# Substitutions in an antibody Fv directed at Escherichia coli YbcJ

The site addressed on YbcJ, a putative RNA-binding protein from Escherichia coli, places basic side chains, acidic side chains and nonpolar surface close together. A binder must complement each without disturbing its neighbours, and must compensate for the water it strips from polar groups. All structures and binding effects here are computed and await experimental testing.

Target sequence: MATFSLGKHPHVELCDLLKLEGWSESGAQAKIAIAEGQVKVDGAVETRKRCKIVAGQTVSFAGHSVQVVA

Starting Fv: VH: EVQLVESGGGLVQPGGSLRLSCAASGFTFSEFAMNWVRQAPGKGLEWVGEIENFRSGGTTHYAESVKGRFTISRDDSKNSLYLQMNSLKTEDTAVYYCAREPDVGPPGSTRPYENVPWGQGTTVTVSS VL: DIVMTQTPLSLSVTPGQPASISCKSSQSLGPNGKNNYLNWVLQKPGQSPQRLIYELSKRYSGVPDRFSGSGSGTDFTLKISRVEAEDVGVYYCMQDLLTKTFGQGTKLEIK

In silico complex, binder last:
């Protein structure tokens, strides 16, 4: 499974994660995908675009998946 | 305590420029997207634009009414948000507020969001 | 742009009585009526705006429980179960799906 490192930070916002992984063409497209319920965190739909994702969580969208790690 | 203090307002002629500042304290400024909202005399609230947190590279978004004329920037080392206003019009006359995006928290959190204050506003008057 | 339309634009309420403010959006603010990007903001006389409600119906910390939000899709309501003198001001609905758009505001007065 692919990973996303938080580096020194305690979290990443969900909309930023989609943009940083390149899973969306733009920040606006990422926000719409989240709002429309297309993104899951740990298997559950998350619709809050600025939800804080922490180490140990798995995010999936459009056939992509990443585990967030410290 | 979270505090936001706007400054830099004043009287300016149409076509002129003005730079507003918002000094932030009481939170980790770099982690939050920030907004400018304005209110013309006797009118309602109007969003001006936002600047994203550091992870997005400080990406900005603007209301159509100000796009191309206004530029939002931030200096995370100084905990400061800026609004550069160029080619000012009389329609830009307003009180300008800065506001922080709320702390949404992690998935599954049920705590109510902290109710952080807006700034007190700074007044811009665009008049001949 | 998502247009937000409030009714009424003004209302006058006897203290202790309920008040209800409607807001309509030009498009849905959330999928299938779930996480609606609908917020309520109050501006008391002479003050900066303050937040009341986020995600359709959730109160910010410190907001009294006499304030409640409801609705779905494009039709939203803010209710105040018993109006108090401190509730005077202008109430705005606001969407924040991508950009932010405010309704015109509803002025609440005490009579």
């Amino acid at each position: 499974m692919a990973t996303f490192s938080l580096g020194k930070h305690p979290h990443v916002e969900l909309c930023d994660l989609l943009k940083l992984e390149g899973w969306s063409e733009s920040g606006a497209q990422a926000k719409i995908a989240i709002a429309e319920g297309q993104v899951k965190v740990d298997g559950a739909v998350e619709t809050r675009k600025r939800c804080k994702i922490v180490a140990g969580q798995t995010v999936s969208f459009a056939g992509h998946s990443v585990q967030v790690v410290a | 305590e979270v505090q936001l203090v706007e400054s830099g307002g004043g009287l300016v002629q149409p076509g002129g420029s003005l730079r507003l500042s918002c000094a932030a304290s009481g939170f980790t400024f770099s982690e939050f997207a920030m907004n400018w909202v304005r209110q013309a005399p006797g009118k309602g609230l109007e969003w001006v634009g936002e600047i994203e947190n550091f992870r997005s590279g400080g990406t900005t978004h603007y209301a159509e009414s100000v796009k191309g004329r206004f530029t939002i920037s931030r200096d995370d080392s100084k905990n400061s948000l800026y609004l550069q206003m160029n080619s000012l019009k009389t329609e830009d006359t307003a009180v300008y507020y800065c506001a922080r995006e709320p702390d949404v928290g992690p998935p599954g959190s049920t705590r109510p969001y902290e109710n952080v204050p807006w700034g007190q506003g700074t007044t811009v008057t665009v008049s001949s | 742009d998502i247009v937000m339309t409030q009714t009424p634009l003004s209302l006058s309420v006897t203290p202790g009585q309920p008040a209800s403010i409607s807001c309509k959006s030009s498009q849905s603010l959330g999928p299938n009526g779930k996480n609606n990007y609908l917020n309520w903001v109050l501006q008391k006389p002479g003050q900066s705006p303050q937040r009341l409600i986020y995600e359709l119906s959730k109160r910010y910390s410190g907001v009294p429980d006499r304030f409640s939000g409801s609705g779905s899709g494009t039709d939203f309501t803010l209710k105040i179960s018993r109006v108090e003198a401190e509730d005077v001001g202008v109430y705005y609905c606001m969407q924040d799906l991508l950009t932010k758009t405010f309704g015109q505001g509803t002025k609440l007065e005490i009579k």

Numbering is sequential along each chain and follows no antibody scheme. At the start, heavy-chain Glu50 and Glu52 form salt bridges with target Lys31 and Arg50, CDR-H3 runs along target Arg48 to Lys52, and the light chain meets target Thr47, Lys49 and the helix around Ile32. Each step is compared with the baseline, the best design up to that point, and its substitutions are carried forward only where stated.

## Step 1: heavy-chain Ala33→Lys + light-chain Leu98→Trp

In the presence of heavy-chain Ala33→Lys + light-chain Leu98→Trp, predicted binding appears greatly diminished. The original alanine grazes target Arg50, and the leucine rests against target Ala28, Lys31 and Ile32. The variant cannot be placed reliably on the target, so its contacts are unknown. Repulsion between lysine and arginine is plausible, as is crowding by tryptophan, but the two cannot be separated.

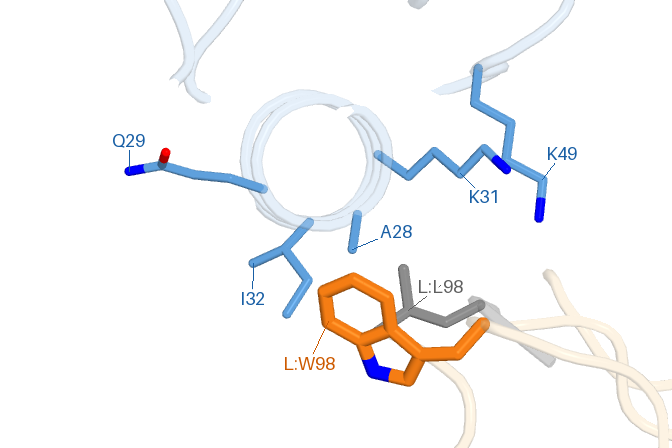
Light-chain Leu98→Trp beside target Ala28, Lys31 and Ile32, with the old side chain in gray, the new one in orange and target residues in blue. Dashes in these pictures mark polar contacts in a single prediction; the text goes by what most predictions agree on, which may be fewer bonds.

## Step 2: heavy-chain Arg55→Trp

Tighter binding is computed for heavy-chain Arg55→Trp. This CDR-H2 arginine touches target His9 and Val12 and hydrogen-bonds to the Leu6 backbone. Tryptophan covers target Phe4, Leu6, His9, Val12, Asp16 and Leu20 and bonds to the His11 backbone. Burying this largely nonpolar patch under a broad ring probably outweighs a lost hydrogen bond between heavy-chain Ser56 and target Lys19. The substitution enters the baseline.

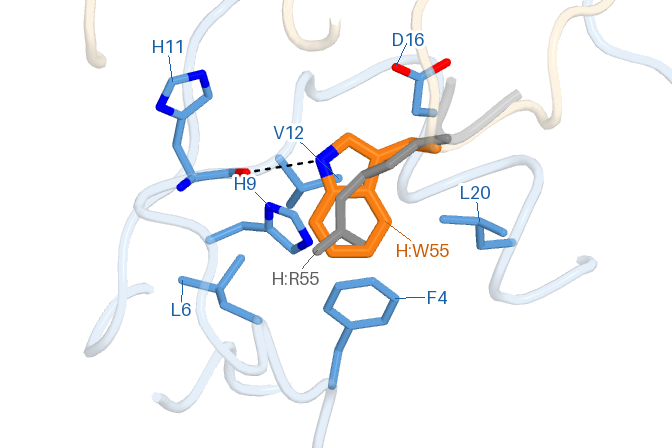
Heavy-chain Arg55→Trp with target Phe4, Leu6, His9, Val12 and Leu20.

## Step 3: heavy-chain Pro106→Gly + light-chain Asn36→Thr

The binding prediction for heavy-chain Pro106→Gly + light-chain Asn36→Thr is essentially no change. Glycine keeps the proline's backbone hydrogen bond to target Arg48. Threonine loses the asparagine's bond to target Thr47, and heavy-chain Val104 loses its packing. However, light-chain Asn32 and Asn35 now engage target Thr47, which may compensate. Neither substitution is kept.

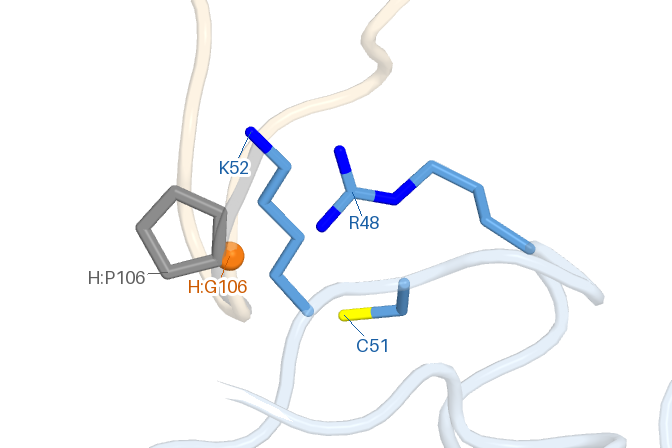
Heavy-chain Pro106→Gly with target Arg48, Cys51 and Lys52.

## Step 4: heavy-chain Trp55→His

The heavy-chain Trp55→His variant is predicted to bind worse. Histidine preserves the hydrogen bond to the target His11 backbone and still meets His9, Val12 and Asp16, but falls short of Phe4, Leu6 and Leu20. Heavy-chain Asn53 also loses its bond to target Asp16. The smaller, more polar ring probably buries too little hydrophobic surface.

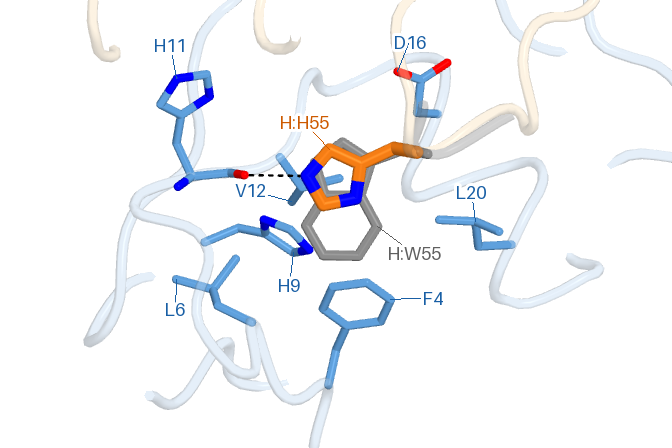
Heavy-chain Trp55→His with target Phe4, Leu6, His11 and Leu20.

## Step 5: heavy-chain Asn53→His

With heavy-chain Asn53→His in place, modelled binding is weaker than for the baseline. This CDR-H2 asparagine hydrogen-bonds to target Asp16, whereas histidine bonds to both Glu13 and Asp16. Elsewhere, heavy-chain Trp55 loses its packing against target Leu6, as does heavy-chain Glu101 against target Arg50. Accommodating the ring may cost more than the added bond returns.

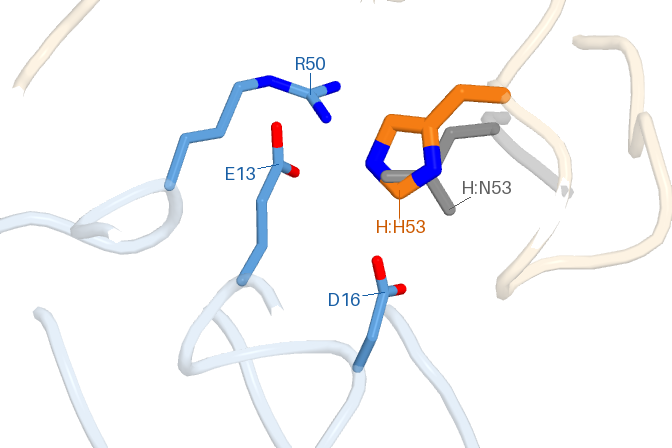
Heavy-chain Asn53→His with target Glu13, Asp16 and Arg50.

## Step 6: heavy-chain Phe54→Pro

In the presence of heavy-chain Phe54→Pro, predicted binding appears diminished. Phenylalanine lies against target His9, while proline makes no lasting contact. The adjacent heavy-chain Trp55 also loses its hold on target Asp16 and the His11 backbone. Proline restricts backbone geometry, so it may reshape CDR-H2 as well as remove an aromatic contact.

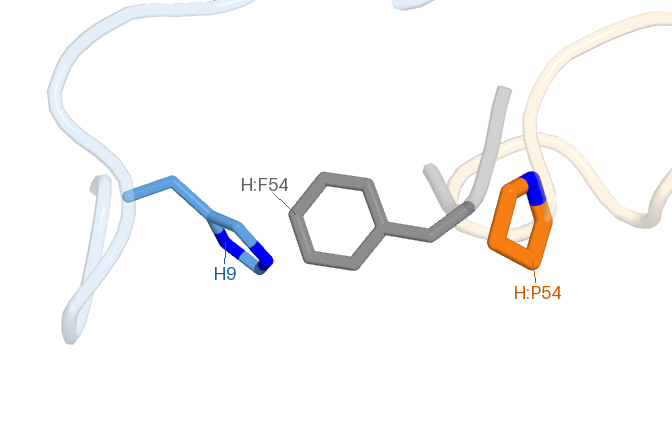
Heavy-chain Phe54→Pro with target His9.

## Step 7: heavy-chain Trp55→Val

Much weaker binding is computed for heavy-chain Trp55→Val. Of the target patch covered by tryptophan, valine reaches only His9, and it makes no hydrogen bond to His11. Hydrophobicity alone therefore seems insufficient. Together with the milder loss for histidine, this suggests that the position needs reach and a broad face, which a short, branched side chain lacks.

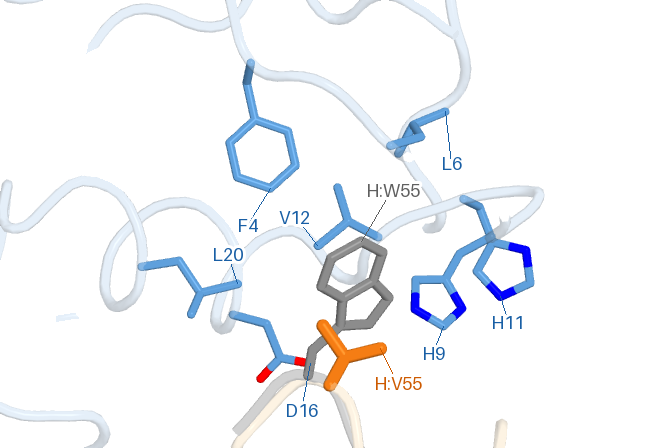
Heavy-chain Trp55→Val with target Phe4, His9, His11, Val12 and Leu20.

## Step 8: heavy-chain Asn53→Tyr

The binding prediction for heavy-chain Asn53→Tyr is a loss. Tyrosine retains the hydrogen bond to target Asp16, leans on Glu13 and bonds to that residue's backbone. In CDR-H3, however, heavy-chain Val104 and Gly105 lose their backbone hydrogen bonds to target Arg48 and Lys52, respectively. As with histidine, a ring here seems to add local contacts at the expense of the wider fit.

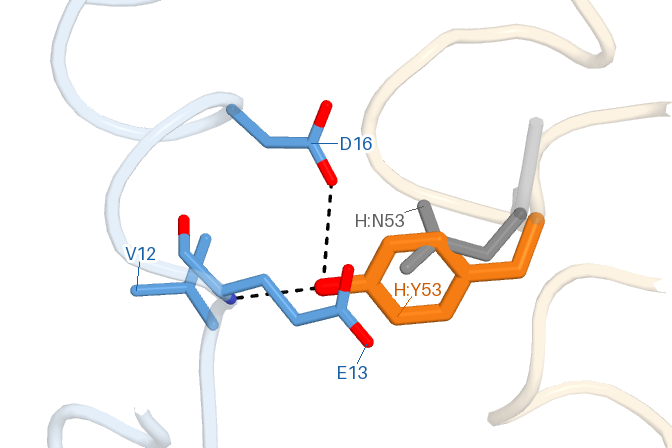
Heavy-chain Asn53→Tyr with target Val12, Glu13 and Asp16.

## Step 9: heavy-chain Glu52→Trp + Phe54→Thr

The heavy-chain Glu52→Trp + Phe54→Thr variant is predicted to bind about as well as the baseline. Glutamate pairs with target Lys31 and Arg50 but sits near the like-charged Asp16. Tryptophan instead packs against these residues and target Cys15 and Gly27. Threonine gives up the phenylalanine's contact with target His9, and heavy-chain Glu101 loses its salt bridge to target Arg50. New packing and reduced repulsion may balance the losses. Neither substitution is kept.

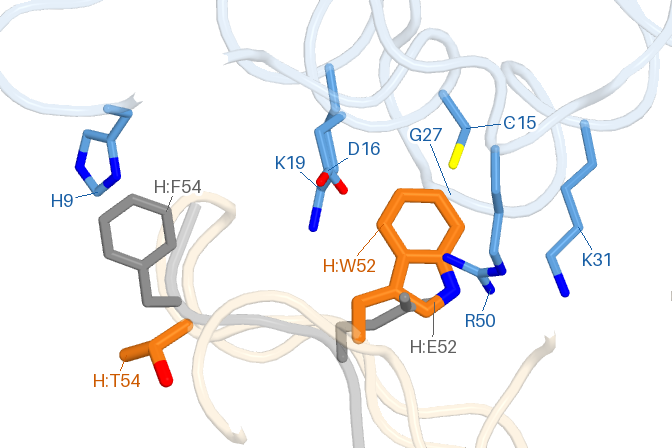
Heavy-chain Glu52→Trp + Phe54→Thr with target His9, Asp16, Lys31 and Arg50.

## Step 10: heavy-chain Gly108→Gln + light-chain Leu98→Tyr

With heavy-chain Gly108→Gln + light-chain Leu98→Tyr in place, modelled binding is weaker than for the baseline. Glutamine, like the glycine before it, only skims the target. Tyrosine keeps the leucine's contact with target Ile32 but loses Ala28 and Lys31, and light-chain Leu97 loses its backbone bond to target Lys49. A poorer fit against the helix is plausible, although losing glycine's flexibility in CDR-H3 could also matter.

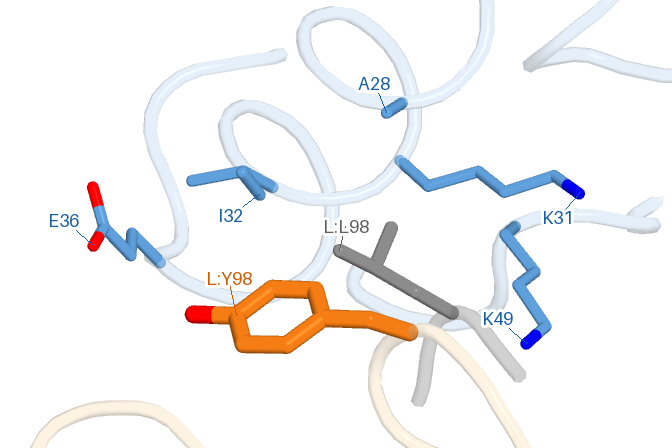
Light-chain Leu98→Tyr with target Ala28, Lys31, Ile32 and Lys49.

## Step 11: heavy-chain Glu31→Gly + light-chain Lys34→Asn

In the presence of heavy-chain Glu31→Gly + light-chain Lys34→Asn, predicted binding appears diminished. Glutamate brushes target Pro10, His11 and Glu13, and glycine only Glu13. The lysine has no stable partner, whereas asparagine hydrogen-bonds to target Thr47 and the Ala35 backbone. Meanwhile, heavy-chain Gly105 loses its bond to target Lys52, and heavy-chain Pro107 leaves target Ile53. These CDR-H3 losses may outweigh the gains, but cannot be assigned to either substitution.

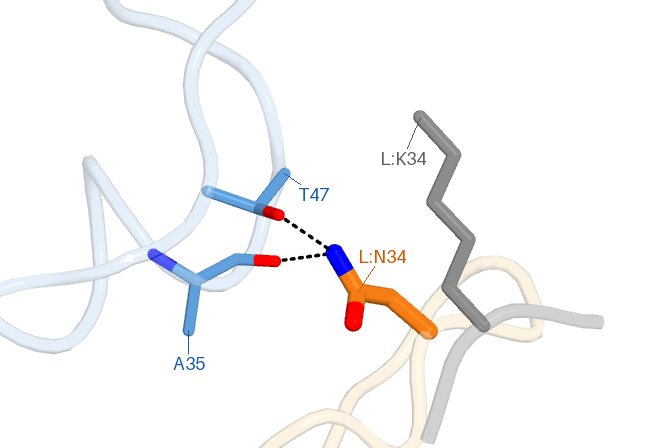
Light-chain Lys34→Asn with target Ala35 and Thr47.

## Step 12: light-chain Tyr37→His

Weaker binding is computed for light-chain Tyr37→His. This CDR-L1 tyrosine lies against target Ala35 and Lys49 and hydrogen-bonds to the backbones of Thr47 and Lys49. Histidine keeps the interactions with target Ala35 and Thr47 but loses those with Lys49. The longer, hydroxyl-tipped side chain probably spans this gap better.

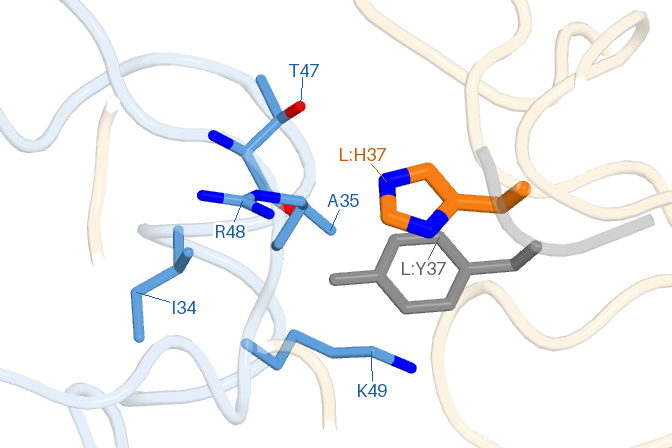
Light-chain Tyr37→His with target Ala35, Thr47 and Lys49.

## Step 13: heavy-chain Glu52→Asp + Trp55→Phe

The binding prediction for heavy-chain Glu52→Asp + Trp55→Phe is a loss. The shorter aspartate keeps the salt bridge to target Arg50, loses the one to Lys31 and remains close to Asp16. Phenylalanine covers much of the tryptophan's patch, but misses target Leu6 and has no ring donor for the His11 backbone. Both conservative substitutions sacrifice reach, and either could be responsible.

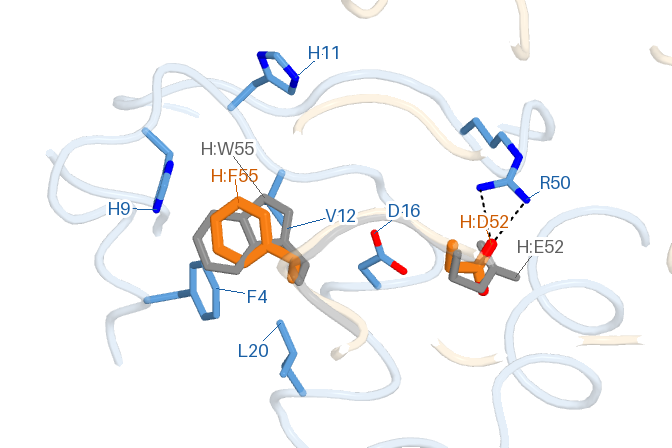
Heavy-chain Glu52→Asp + Trp55→Phe with target Phe4, His11, Asp16, Leu20 and Arg50.

## Step 14: heavy-chain Asn53→Lys

The heavy-chain Asn53→Lys variant is predicted to bind better. The neutral hydrogen bond to target Asp16 gives way to salt bridges with Glu13 and Asp16. Histidine and tyrosine reach the same acids, so lysine's advantage probably lies in its positive charge and flexibility. The gain comes despite the nearby charge of target Arg50, and although heavy-chain Trp55 loses its contact with target Leu6 and its bond to the His11 backbone. The substitution enters the baseline.

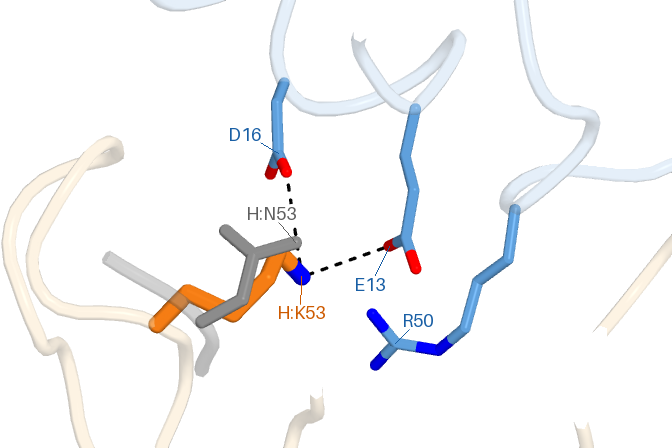
Heavy-chain Asn53→Lys with target Glu13, Asp16 and Arg50.

## Step 15: heavy-chain Asp103→Glu + Pro106→Gly

With heavy-chain Asp103→Glu + Pro106→Gly in place, modelled binding is slightly stronger than for the baseline. The longer glutamate keeps the aspartate's salt bridge to target Lys52 and also packs against it. Glycine preserves the backbone bond to target Arg48. Added packing or a more pliable CDR-H3 could explain the small gain. Both substitutions enter the baseline.

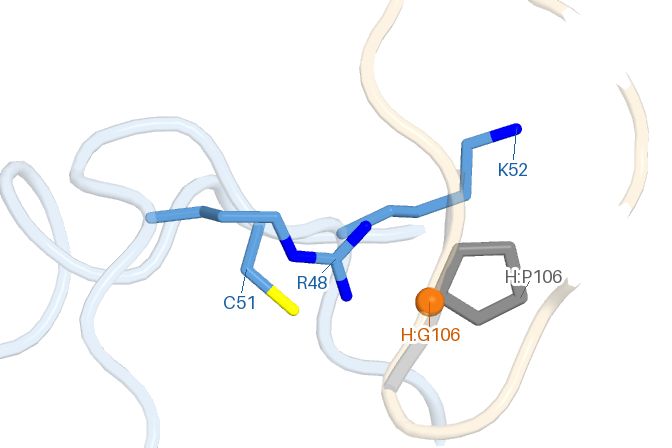
Heavy-chain Pro106→Gly with target Arg48, Cys51 and Lys52.

## Step 16: heavy-chain Glu103→Asp

In the presence of heavy-chain Glu103→Asp, predicted binding appears unaffected. Aspartate now matches glutamate in both pairing with and packing against target Lys52, so the acid's length seems unimportant. This hints that heavy-chain Gly106 contributes to the preceding gain, although that gain is slight and the pairing in step 3 shows none. The baseline keeps glutamate.

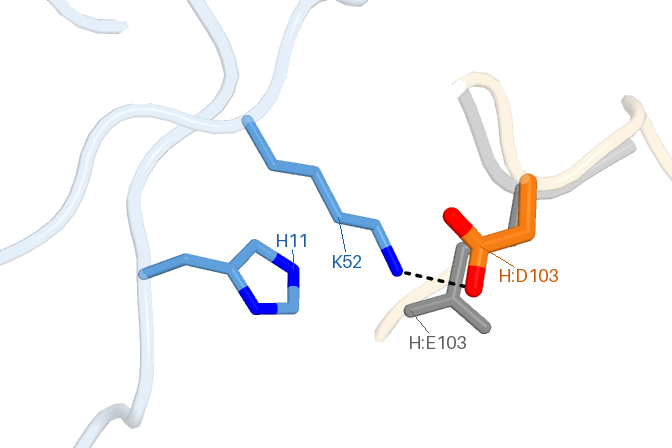
Heavy-chain Glu103→Asp with target His11 and Lys52.

## Heavy-chain Asn53→Lys + Arg55→Trp + Asp103→Glu + Pro106→Gly

The best design overall carries these four substitutions and the original light chain. It is predicted to bind far better than the starting Fv, and its interface is modelled with confidence.

Final Fv: VH: EVQLVESGGGLVQPGGSLRLSCAASGFTFSEFAMNWVRQAPGKGLEWVGEIEKFWSGGTTHYAESVKGRFTISRDDSKNSLYLQMNSLKTEDTAVYYCAREPEVGGPGSTRPYENVPWGQGTTVTVSS VL: DIVMTQTPLSLSVTPGQPASISCKSSQSLGPNGKNNYLNWVLQKPGQSPQRLIYELSKRYSGVPDRFSGSGSGTDFTLKISRVEAEDVGVYYCMQDLLTKTFGQGTKLEIK

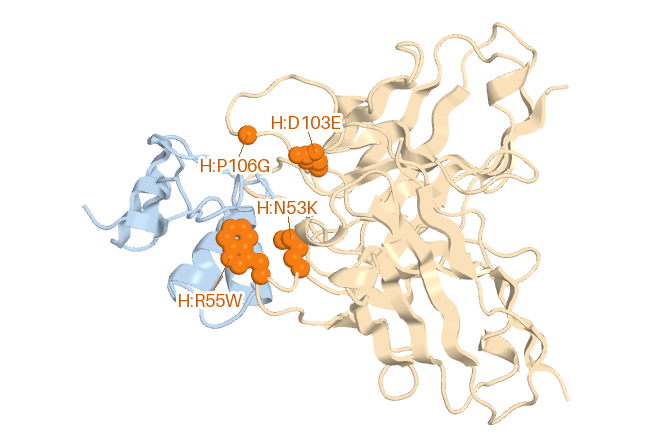
The final complex, with the target in pale blue, the binder in pale orange and the side chains that differ from the start as orange spheres.

## What the predictions favor for YbcJ

The clearest preferences lie in CDR-H2. The predictions favor a large aromatic side chain, tryptophan, at heavy-chain position 55 over target His9, Val12 and Leu20. They also favor a flexible cation, lysine, at heavy-chain position 53 against target Glu13 and Asp16.

Acids at heavy-chain positions 50, 52, 101 and 103 complement target Lys31, Arg50 and Lys52. Either acid serves at heavy-chain position 103, and position 52 tolerates tryptophan when paired with Phe54→Thr. The CDR-H3 backbone holds target Arg48 and Lys52, while light-chain Tyr37 supplies the ring and hydroxyl that reach target Lys49. Leucine is the safer choice at light-chain position 98, although its aromatic replacements appear only alongside other substitutions.

The predictions disfavor smaller side chains at heavy-chain position 55, rings at heavy-chain position 53, proline at heavy-chain position 54 and histidine at light-chain position 37. They also caution against adding local hydrogen bonds at the cost of contacts elsewhere in the interface.